Mutating a minibinder against 6-carboxy-5,6,7,8-tetrahydropterin synthase

The surface the binder covers on this bacterial enzyme, 6-carboxy-5,6,7,8-tetrahydropterin synthase, consists of one side of a helix, a nearby strand and adjoining loops. All structures here come from computer models, and every effect on binding is predicted from those models, not measured.

Target sequence: MFEAQVRVPLSFSHRLEGFGSESQKVHEHTWDVAVTLATAALDQRGASVDFVGLKKDLAELLEPYQGKFLNDCEAFHELQPTAERIAIWVAEKLEKTYPGLIRAVTVGTGEEWARFILEGS

Starting binder sequence: NLEFVVRQVIERFPRREGESREEYLERLYDQMREVLRDAGYFPDPEIESRALQQYFRAMRLLRRMLA

A model of the two together, with the target as the first chain:
């Protein structure tokens, strides 16, 4: 079984209620959004994943949200845009393109991150 | 039980004449979240990890059933 990952940065603003006074203020982050695929197979060239294609698809998914206040975006309507909720949303959107292959989505920095893990089918 | 619910989605939204498999799957994916919620498989607006796993399992099962 191979796991392969790409990362694309997401720059955005949000606010989160219930996490203290500083979190309730609108504030900005640049977080890495990392998508991990799992596969047992290699293609004829010895690759498990088309990294260029996957990174392109992830970047295109995130592009409308770059520099946006996520709380106002339809993707997070009535949902607080936490790292966990961003990870779930990314997994849902990319599952259509990579059905059965998504193992996890990780959102955050190298020091603080949340990971949505998909259990095996 | 999940397989039964996914099968009911296929029956509720039959494939149209001339519709490709991928066009049909896309249409069913758009409906799946609502149908599963109405069937009691995951709560909205408070999403639990278990309910999310069932949603992804349903999407993957749907693709296998229409293979």
């Amino acid at each position: 079984m191979f796991e392969a990952q790409v990362r694309v940065p997401l720059s955005f603003s949000h606010r989160l209620e219930g996490f203290g006074s500083e979190s309730q203020k609108v504030h900005e982050h640049t977080w890495d959004v990392a998508v991990t695929l799992a596969t047992a197979a290699l293609d004829q060239r010895g690759a498990s994943v088309d990294f260029v294609g996957l990174k392109k698809d992830l970047a295109e998914l995130l592009e409308p949200y770059q520099g946006k206040f996520l709380n106002d975006c339809e993707a997070f309507h009535e949902l607080q845009p936490t790292a966990e909720r961003i990870a779930i949303w990314v997994a849902e959107k990319l599952e259509k393109t990579y059905p059965g292959l998504i193992r996890a989505v990780t959102v955050g920095t190298g020091e603080e991150w949340a990971r949505f893990i998909l259990e095996g089918s | 039980n999940l397989e039964f619910v996914v099968r009911q989605v296929i029956e509720r939204f039959p494939r149209r004449e001339g519709e490709s498999r991928e066009e049909y799957l896309e249409r069913l994916y758009d409906q799946m979240r609502e149908v599963l919620r109405d069937a009691g498989y995951f709560p909205d607006p408070e999403i639990e990890s278990r309910a999310l796993q069932q949603y992804f399992r349903a999407m993957r099962l749907l693709r296998r059933m229409l293979a």

The binder has 67 residues and three helices, and at the outset the models cannot place it reliably on the target. Each trial mutates the template, meaning the best design so far, and is compared with it. All mutations are in the binder.

1. What does Phe56→Leu do in the third helix? Prediction: A loss. Leucine keeps the position hydrophobic but replaces a flat ring with a smaller, branched side chain. Neither version settles into a dependable pose, so contacts cannot explain the difference. The starting design remains the template.

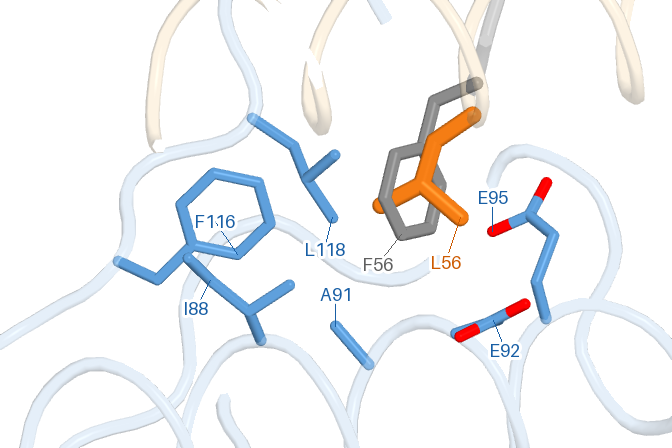
Phe56→Leu, with the old side chain in gray, the new one in orange and target residues, including Ala91, Glu92, Glu95 and Phe116, in blue. Only one of the repeated predictions is pictured each time, with dashes for its possible hydrogen bonds; the text follows the consensus of the predictions, so the two can differ.

2. How do Glu11→Ala in the first helix and Arg63→Trp in the third affect the design? Prediction: They bring a gain. The binder now has a defined pose, in which Trp63 rests against Pro99 in a target loop and Ala11 makes no lasting contact. Aromatic rings stack well on proline, which makes tryptophan a plausible contributor, although the two mutations are not tested separately. Both enter the template.

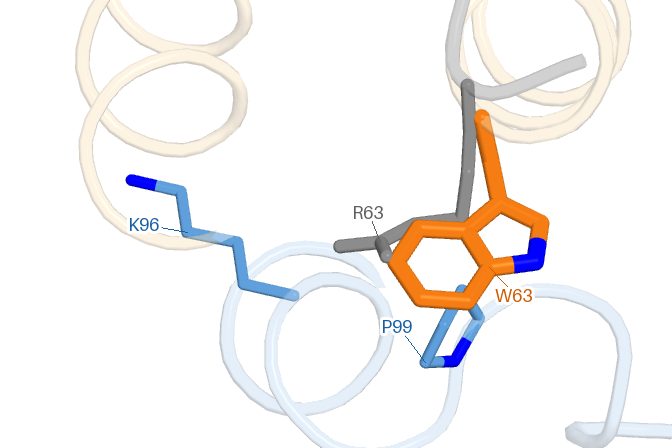
Arg63→Trp beside the target's Lys96 and Pro99.

3. What follows from Phe4→Ala in the first helix together with Trp63→Phe? Prediction: The pair gives a loss, and the pose becomes uncertain. In the template, Phe4 has no regular contact with the target, while Trp63 lies on Pro99. Both side chains shrink, and this trial cannot tell a change within the binder from a change at the proline. Neither mutation is kept.

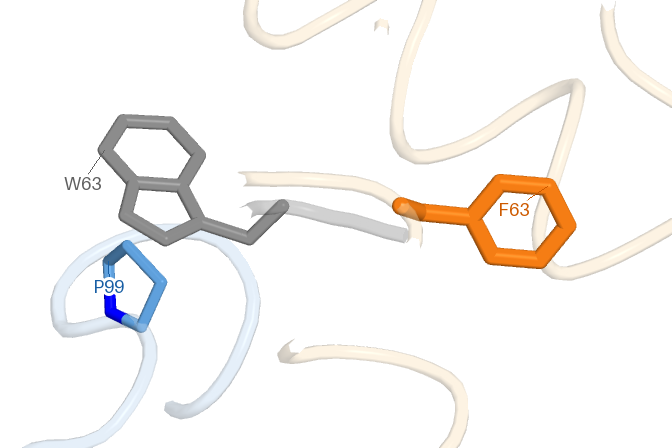
Trp63→Phe near the target's Pro99, with the variant laid onto the earlier design's pose.

4. What happens with Tyr55→Arg in the third helix? Prediction: This is a loss. Tyr55 both lies against the target's Glu92 and hydrogen bonds to it. Arginine could in principle pair with that glutamate, yet the variant has no reliable placement. The rigid ring and its hydroxyl seem to offer something that a flexible positive charge does not, and Tyr55 stays.

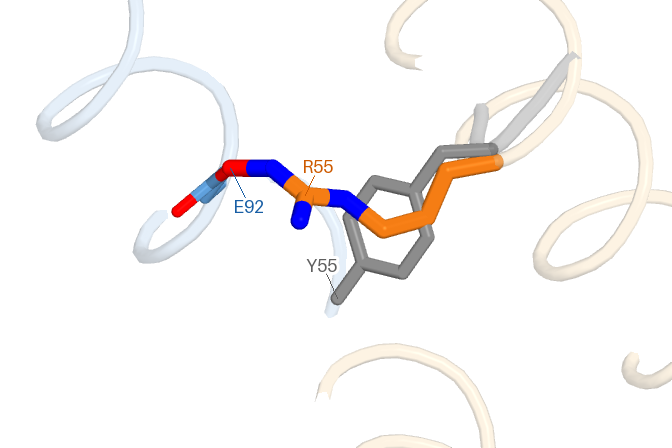
Tyr55→Arg next to the target's Glu92.

5. How does the binder respond to Phe4→Ala, Ile47→Asn in a loop, and Ser49→Asn and Leu52→Tyr in the third helix? Prediction: The four produce a large gain. Tyr52 keeps leucine's packing against the target's Ile88 and Phe116 and adds a hydrogen bond to Arg85, which suits a hydrophobic patch with a charged rim. Asn49 grazes Phe116 and Glu119, where serine had no lasting contact, while positions 4 and 47 have none before or after. Elsewhere, the binder's Glu48 gains a salt bridge to Arg85, its Asp30 loses one to Lys96, and its Glu46 leaves Leu79. Credit belongs to the group, and all four are carried forward.

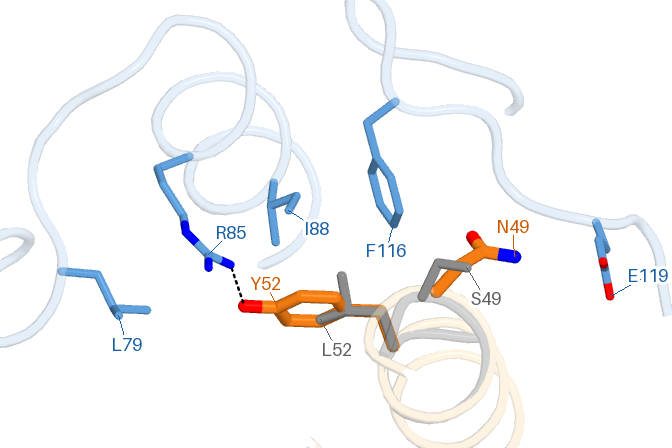
Leu52→Tyr and Ser49→Asn with the target's Arg85, Ile88, Phe116 and Glu119.

6. What is the effect of Arg33→Val in the second helix? Prediction: A gain results. Arg33 forms a salt bridge with the target's Glu92, whereas valine makes no persistent contact, so the contacts do not account for the improvement. An exposed salt bridge can be worth little once the costs of shedding water and immobilizing a long side chain are paid, which may apply here. Val33 joins the template.

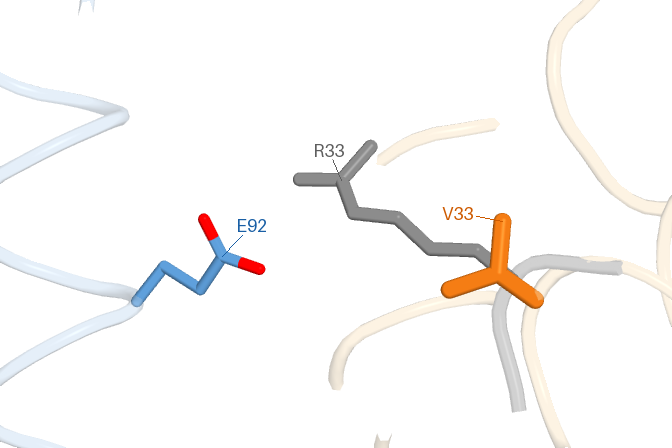
Arg33→Val near the target's Glu92.

7. What comes of combining Val5→Leu in the first helix with Trp63→Phe? Prediction: The combination is a loss. Phenylalanine still sits on the target's Pro99, and neither residue at position 5 engages the target. However, the hydrogen bond that the template's Asn49 now makes to the target's Glu119 disappears. That suggests a shift in the fit, though either mutation could cause it. The template is unchanged.

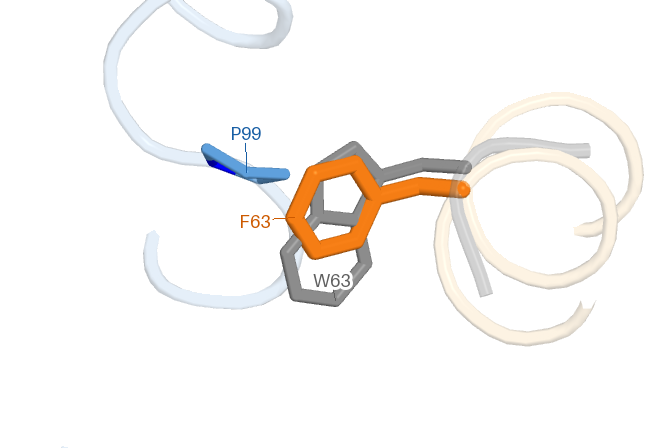
Trp63→Phe beside the target's Pro99.

8. How does Glu26→Asp in the second helix fare alongside Trp63→Phe? Prediction: The variant shows a loss. Asp26 preserves the salt bridge to the target's Lys96, and Phe63 preserves the contact with Pro99, but the binder's Met59 no longer leans on Lys96. The shorter acid might draw the lysine away from the methionine, although its effect is not isolated. Both mutations are dropped.

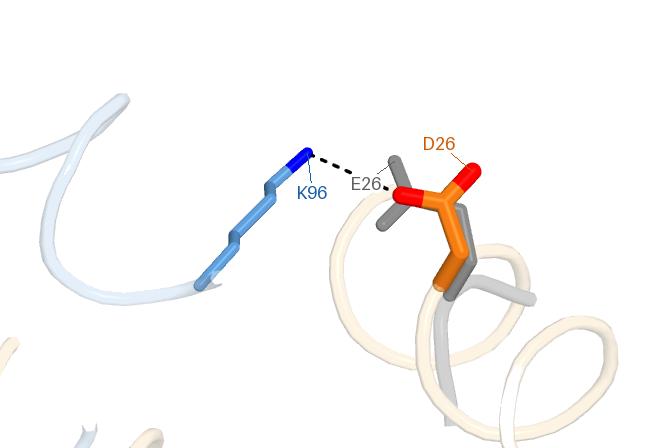
Glu26→Asp with the target's Lys96.

9. What does Glu48→Gln in the third helix do when paired with Trp63→Phe? Prediction: Together they yield a gain. Position 48 gives up its salt bridge to the target's Arg85 for a faint touch, and Phe63 takes over tryptophan's place on Pro99, so no new contact explains the result. Phe63 also appears in three earlier losses, which hints that Gln48 is the helpful change or that the ring's effect depends on its context. Both pass into the template.

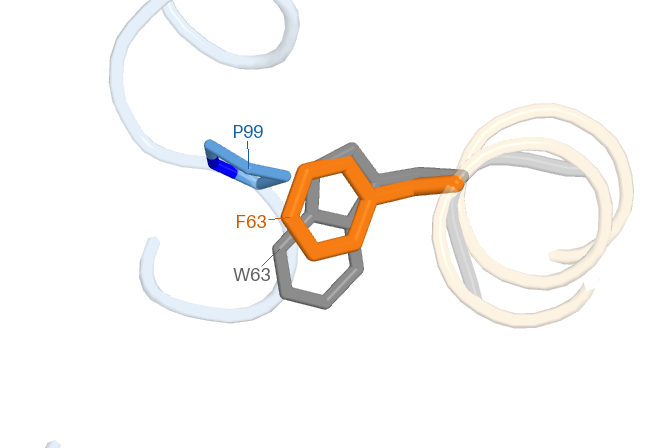
Trp63→Phe against the target's Pro99.

10. Where do Val5→Leu and Gln48→Ala take the design? Prediction: They lead to a large loss. Alanine lacks even glutamine's light contact with the target's Arg85, and Leu5, like valine, makes no lasting contact. The binder's Glu26 gains some packing against Lys96. These changes look too modest to explain so large a drop, and the template keeps Val5 and Gln48.

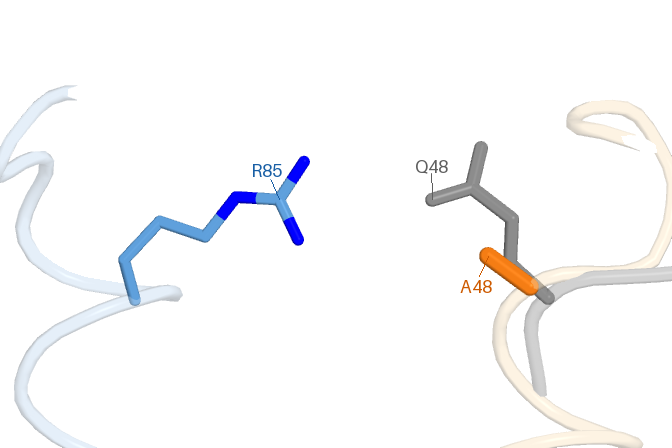
Gln48→Ala near the target's Arg85.

11. What happens when the third helix takes Asn49→Asp, Tyr52→Lys, Arg60→Phe and Phe63→Leu? Prediction: A large loss follows, with no trustworthy pose. In the template, Asn49 hydrogen bonds to the target's Glu119, Tyr52 bonds to Arg85 and covers Ile88 and Phe116, and Phe63 rests on Pro99. Arg60 forms a salt bridge with Glu95, lies along that residue and Gly100, and hydrogen bonds to the Ile102 backbone. Asp49 and Lys52 would each face a like charge, and Phe60 cannot make arginine's polar bonds. Any of these could matter, and none of the four is retained.

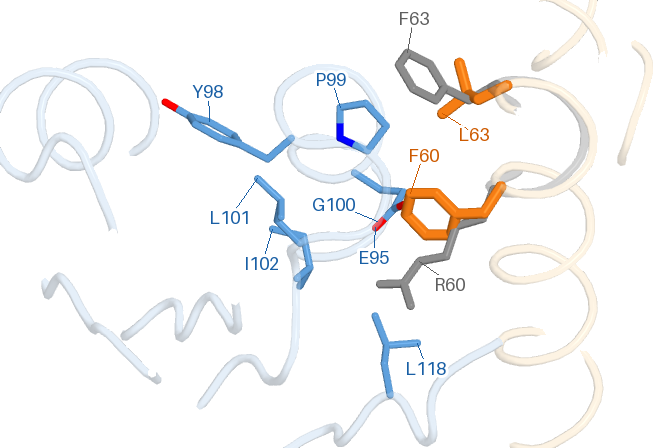
Arg60→Phe and Phe63→Leu near the target's Glu95, Pro99, Gly100 and Ile102, with the variant laid onto the earlier design's pose.

12. What does Val5→Leu do by itself? Prediction: It causes a loss. Neither side chain holds a contact with the target, and the extra packing of the binder's Glu26 on Lys96 does not explain a decline. The effect may be indirect, through the way the binder's helices fit together. Since trial 10 loses more on the same template, Ala48 probably adds a cost of its own there. Val5 stays.

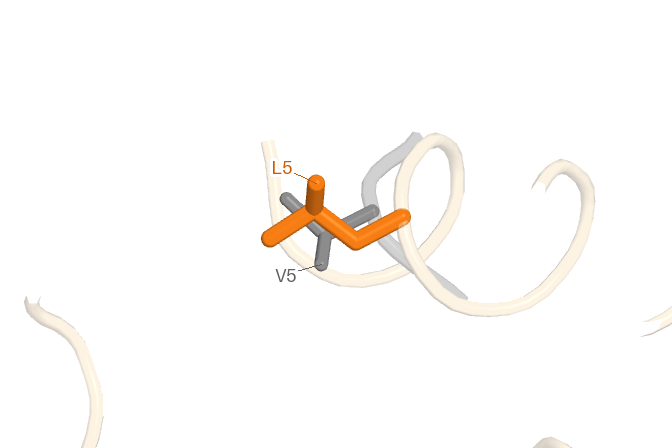
Val5→Leu, with no target residue close enough to be drawn.

13. How do Asn49→Lys, Gln53→Leu, Phe56→His and Met59→Tyr work out in the third helix? Prediction: The set brings a large loss, and the binder's position is no longer clear. The template's Gln53 hydrogen bonds to the target backbone at Ile117 and Glu119 and nestles against Leu118 and Glu119. Leucine has no side-chain group for such bonds. Phe56 spans Ala91, Glu92, Glu95, Phe116 and Leu118, a partly hydrophobic bed that may suit polar histidine less well. Also replaced are Asn49, bonded to Glu119, and Met59, which lies across Glu95 and Lys96. The cause cannot be narrowed to one mutation, and the template stands.

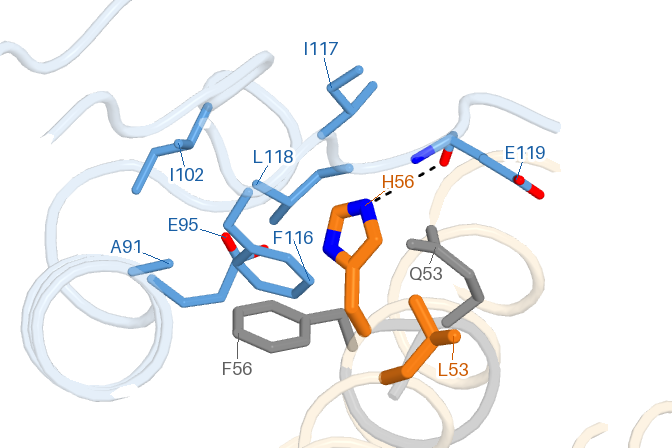
Gln53→Leu and Phe56→His among the target's Ala91, Glu95, Phe116, Ile117, Leu118 and Glu119.

14. What results from Glu26→Asp with Pro43→Ala in a binder loop? Prediction: The outcome is a large loss. Asp26 still pairs with the target's Lys96, and position 43 has no regular target contact in either form, so the contacts leave this unexplained. Removing proline may loosen the loop leading into the third helix, though Asp26 is also present in the loss of trial 8. Neither is adopted.

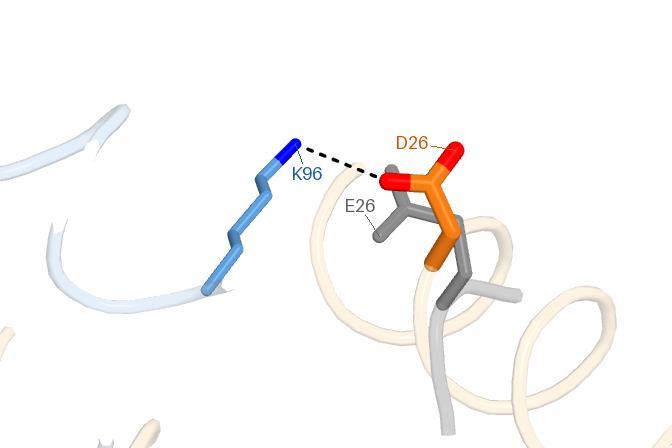
Glu26→Asp beside the target's Lys96.

15. How does the design fare with Tyr52→Leu and Gln53→Ala? Prediction: It suffers a large loss and can no longer be placed with confidence. Leucine packs against the target's Ile88 and Phe116 in an earlier template, but it cannot supply tyrosine's hydrogen bond to Arg85. Alanine cannot reproduce glutamine's bonds to the backbone of Ile117 and Glu119. Removing both polar anchors plausibly unseats this end of the helix, so the template keeps Tyr52 and Gln53.

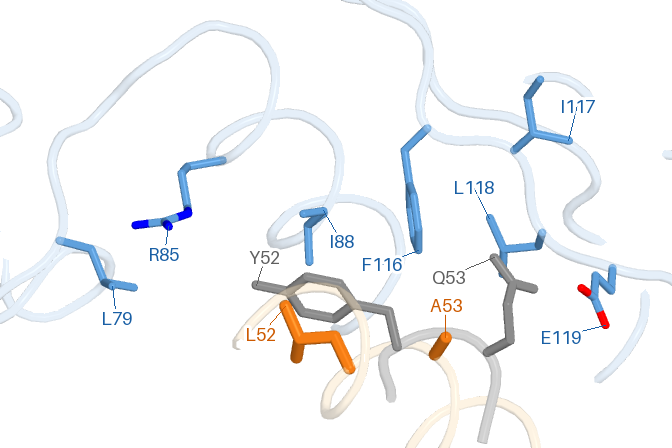
Tyr52→Leu and Gln53→Ala with the target's Arg85, Ile88, Phe116, Ile117 and Glu119.

16. What do Gln48→Met, Tyr52→Phe, Arg60→Asp and Arg64→Lys do in the third helix? Prediction: They give a large loss, leaving the pose undetermined. Asp60 would put a negative charge where arginine pairs with the target's Glu95 and bonds to the Ile102 backbone. Phe52 lacks the hydroxyl that reaches Arg85. Gln48 only brushes Arg85 and Arg64 has no lasting contact, so positions 60 and 52 are the likelier causes, though neither is isolated. All four are set aside.

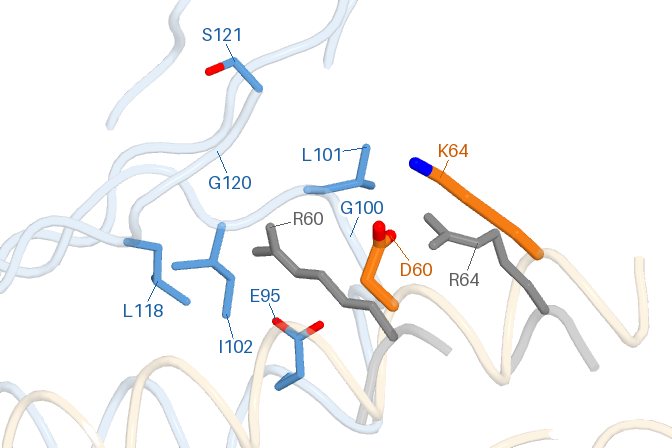
Arg60→Asp and Arg64→Lys near the target's Glu95, Gly100, Ile102 and Leu118.

The best design overall is the template from trial 9, with a confidently modelled interface and a large predicted gain over the start. Its net mutations are Phe4→Ala, Glu11→Ala, Arg33→Val, Ile47→Asn, Glu48→Gln, Ser49→Asn, Leu52→Tyr and Arg63→Phe.

Final binder sequence: NLEAVVRQVIARFPRREGESREEYLERLYDQMVEVLRDAGYFPDPENQNRAYQQYFRAMRLLFRMLA

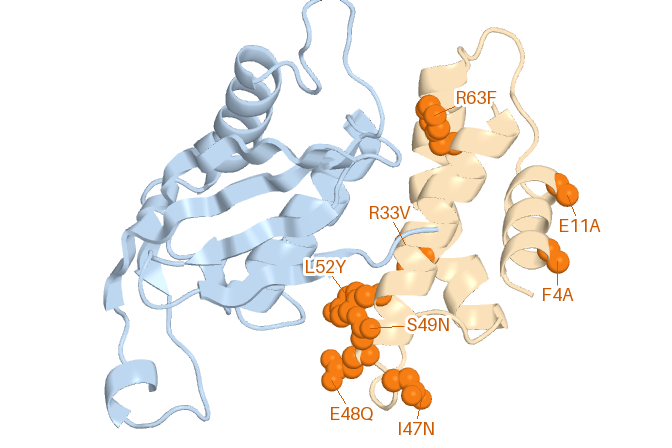
The whole final complex, with the target in pale blue, the binder in pale orange and side chains that differ from the start as orange spheres.

What does this target want from a binder? The predictions favor a third helix that combines aromatic packing with well-placed polar groups. Phe56 lies centrally between the target's helix and strand, with Met59 across Glu95 and Lys96. Tyr52 covers Ile88 and Phe116 while bonding to Arg85, Tyr55 meets Glu92, and an aromatic ring at position 63 rests on Pro99. Amides at 49 and 53 hydrogen bond to Glu119 and the strand's backbone, and Arg60 engages Glu95 and the Ile102 backbone. From the second helix, the acids Glu26 and Asp30 and the ring of Tyr29 surround the target's Lys96. Much of this evidence comes from grouped mutations, so individual contributions remain uncertain.

The predictions disfavor arginine at 55, leucine at 5, and combinations that shorten Glu26, trim Gln48 to alanine or remove the hydrogen-bonding groups at 52, 53 and 60. They also caution against prizing every salt bridge, since the design improves with valine at 33 and, alongside Phe63, neutral glutamine at 48.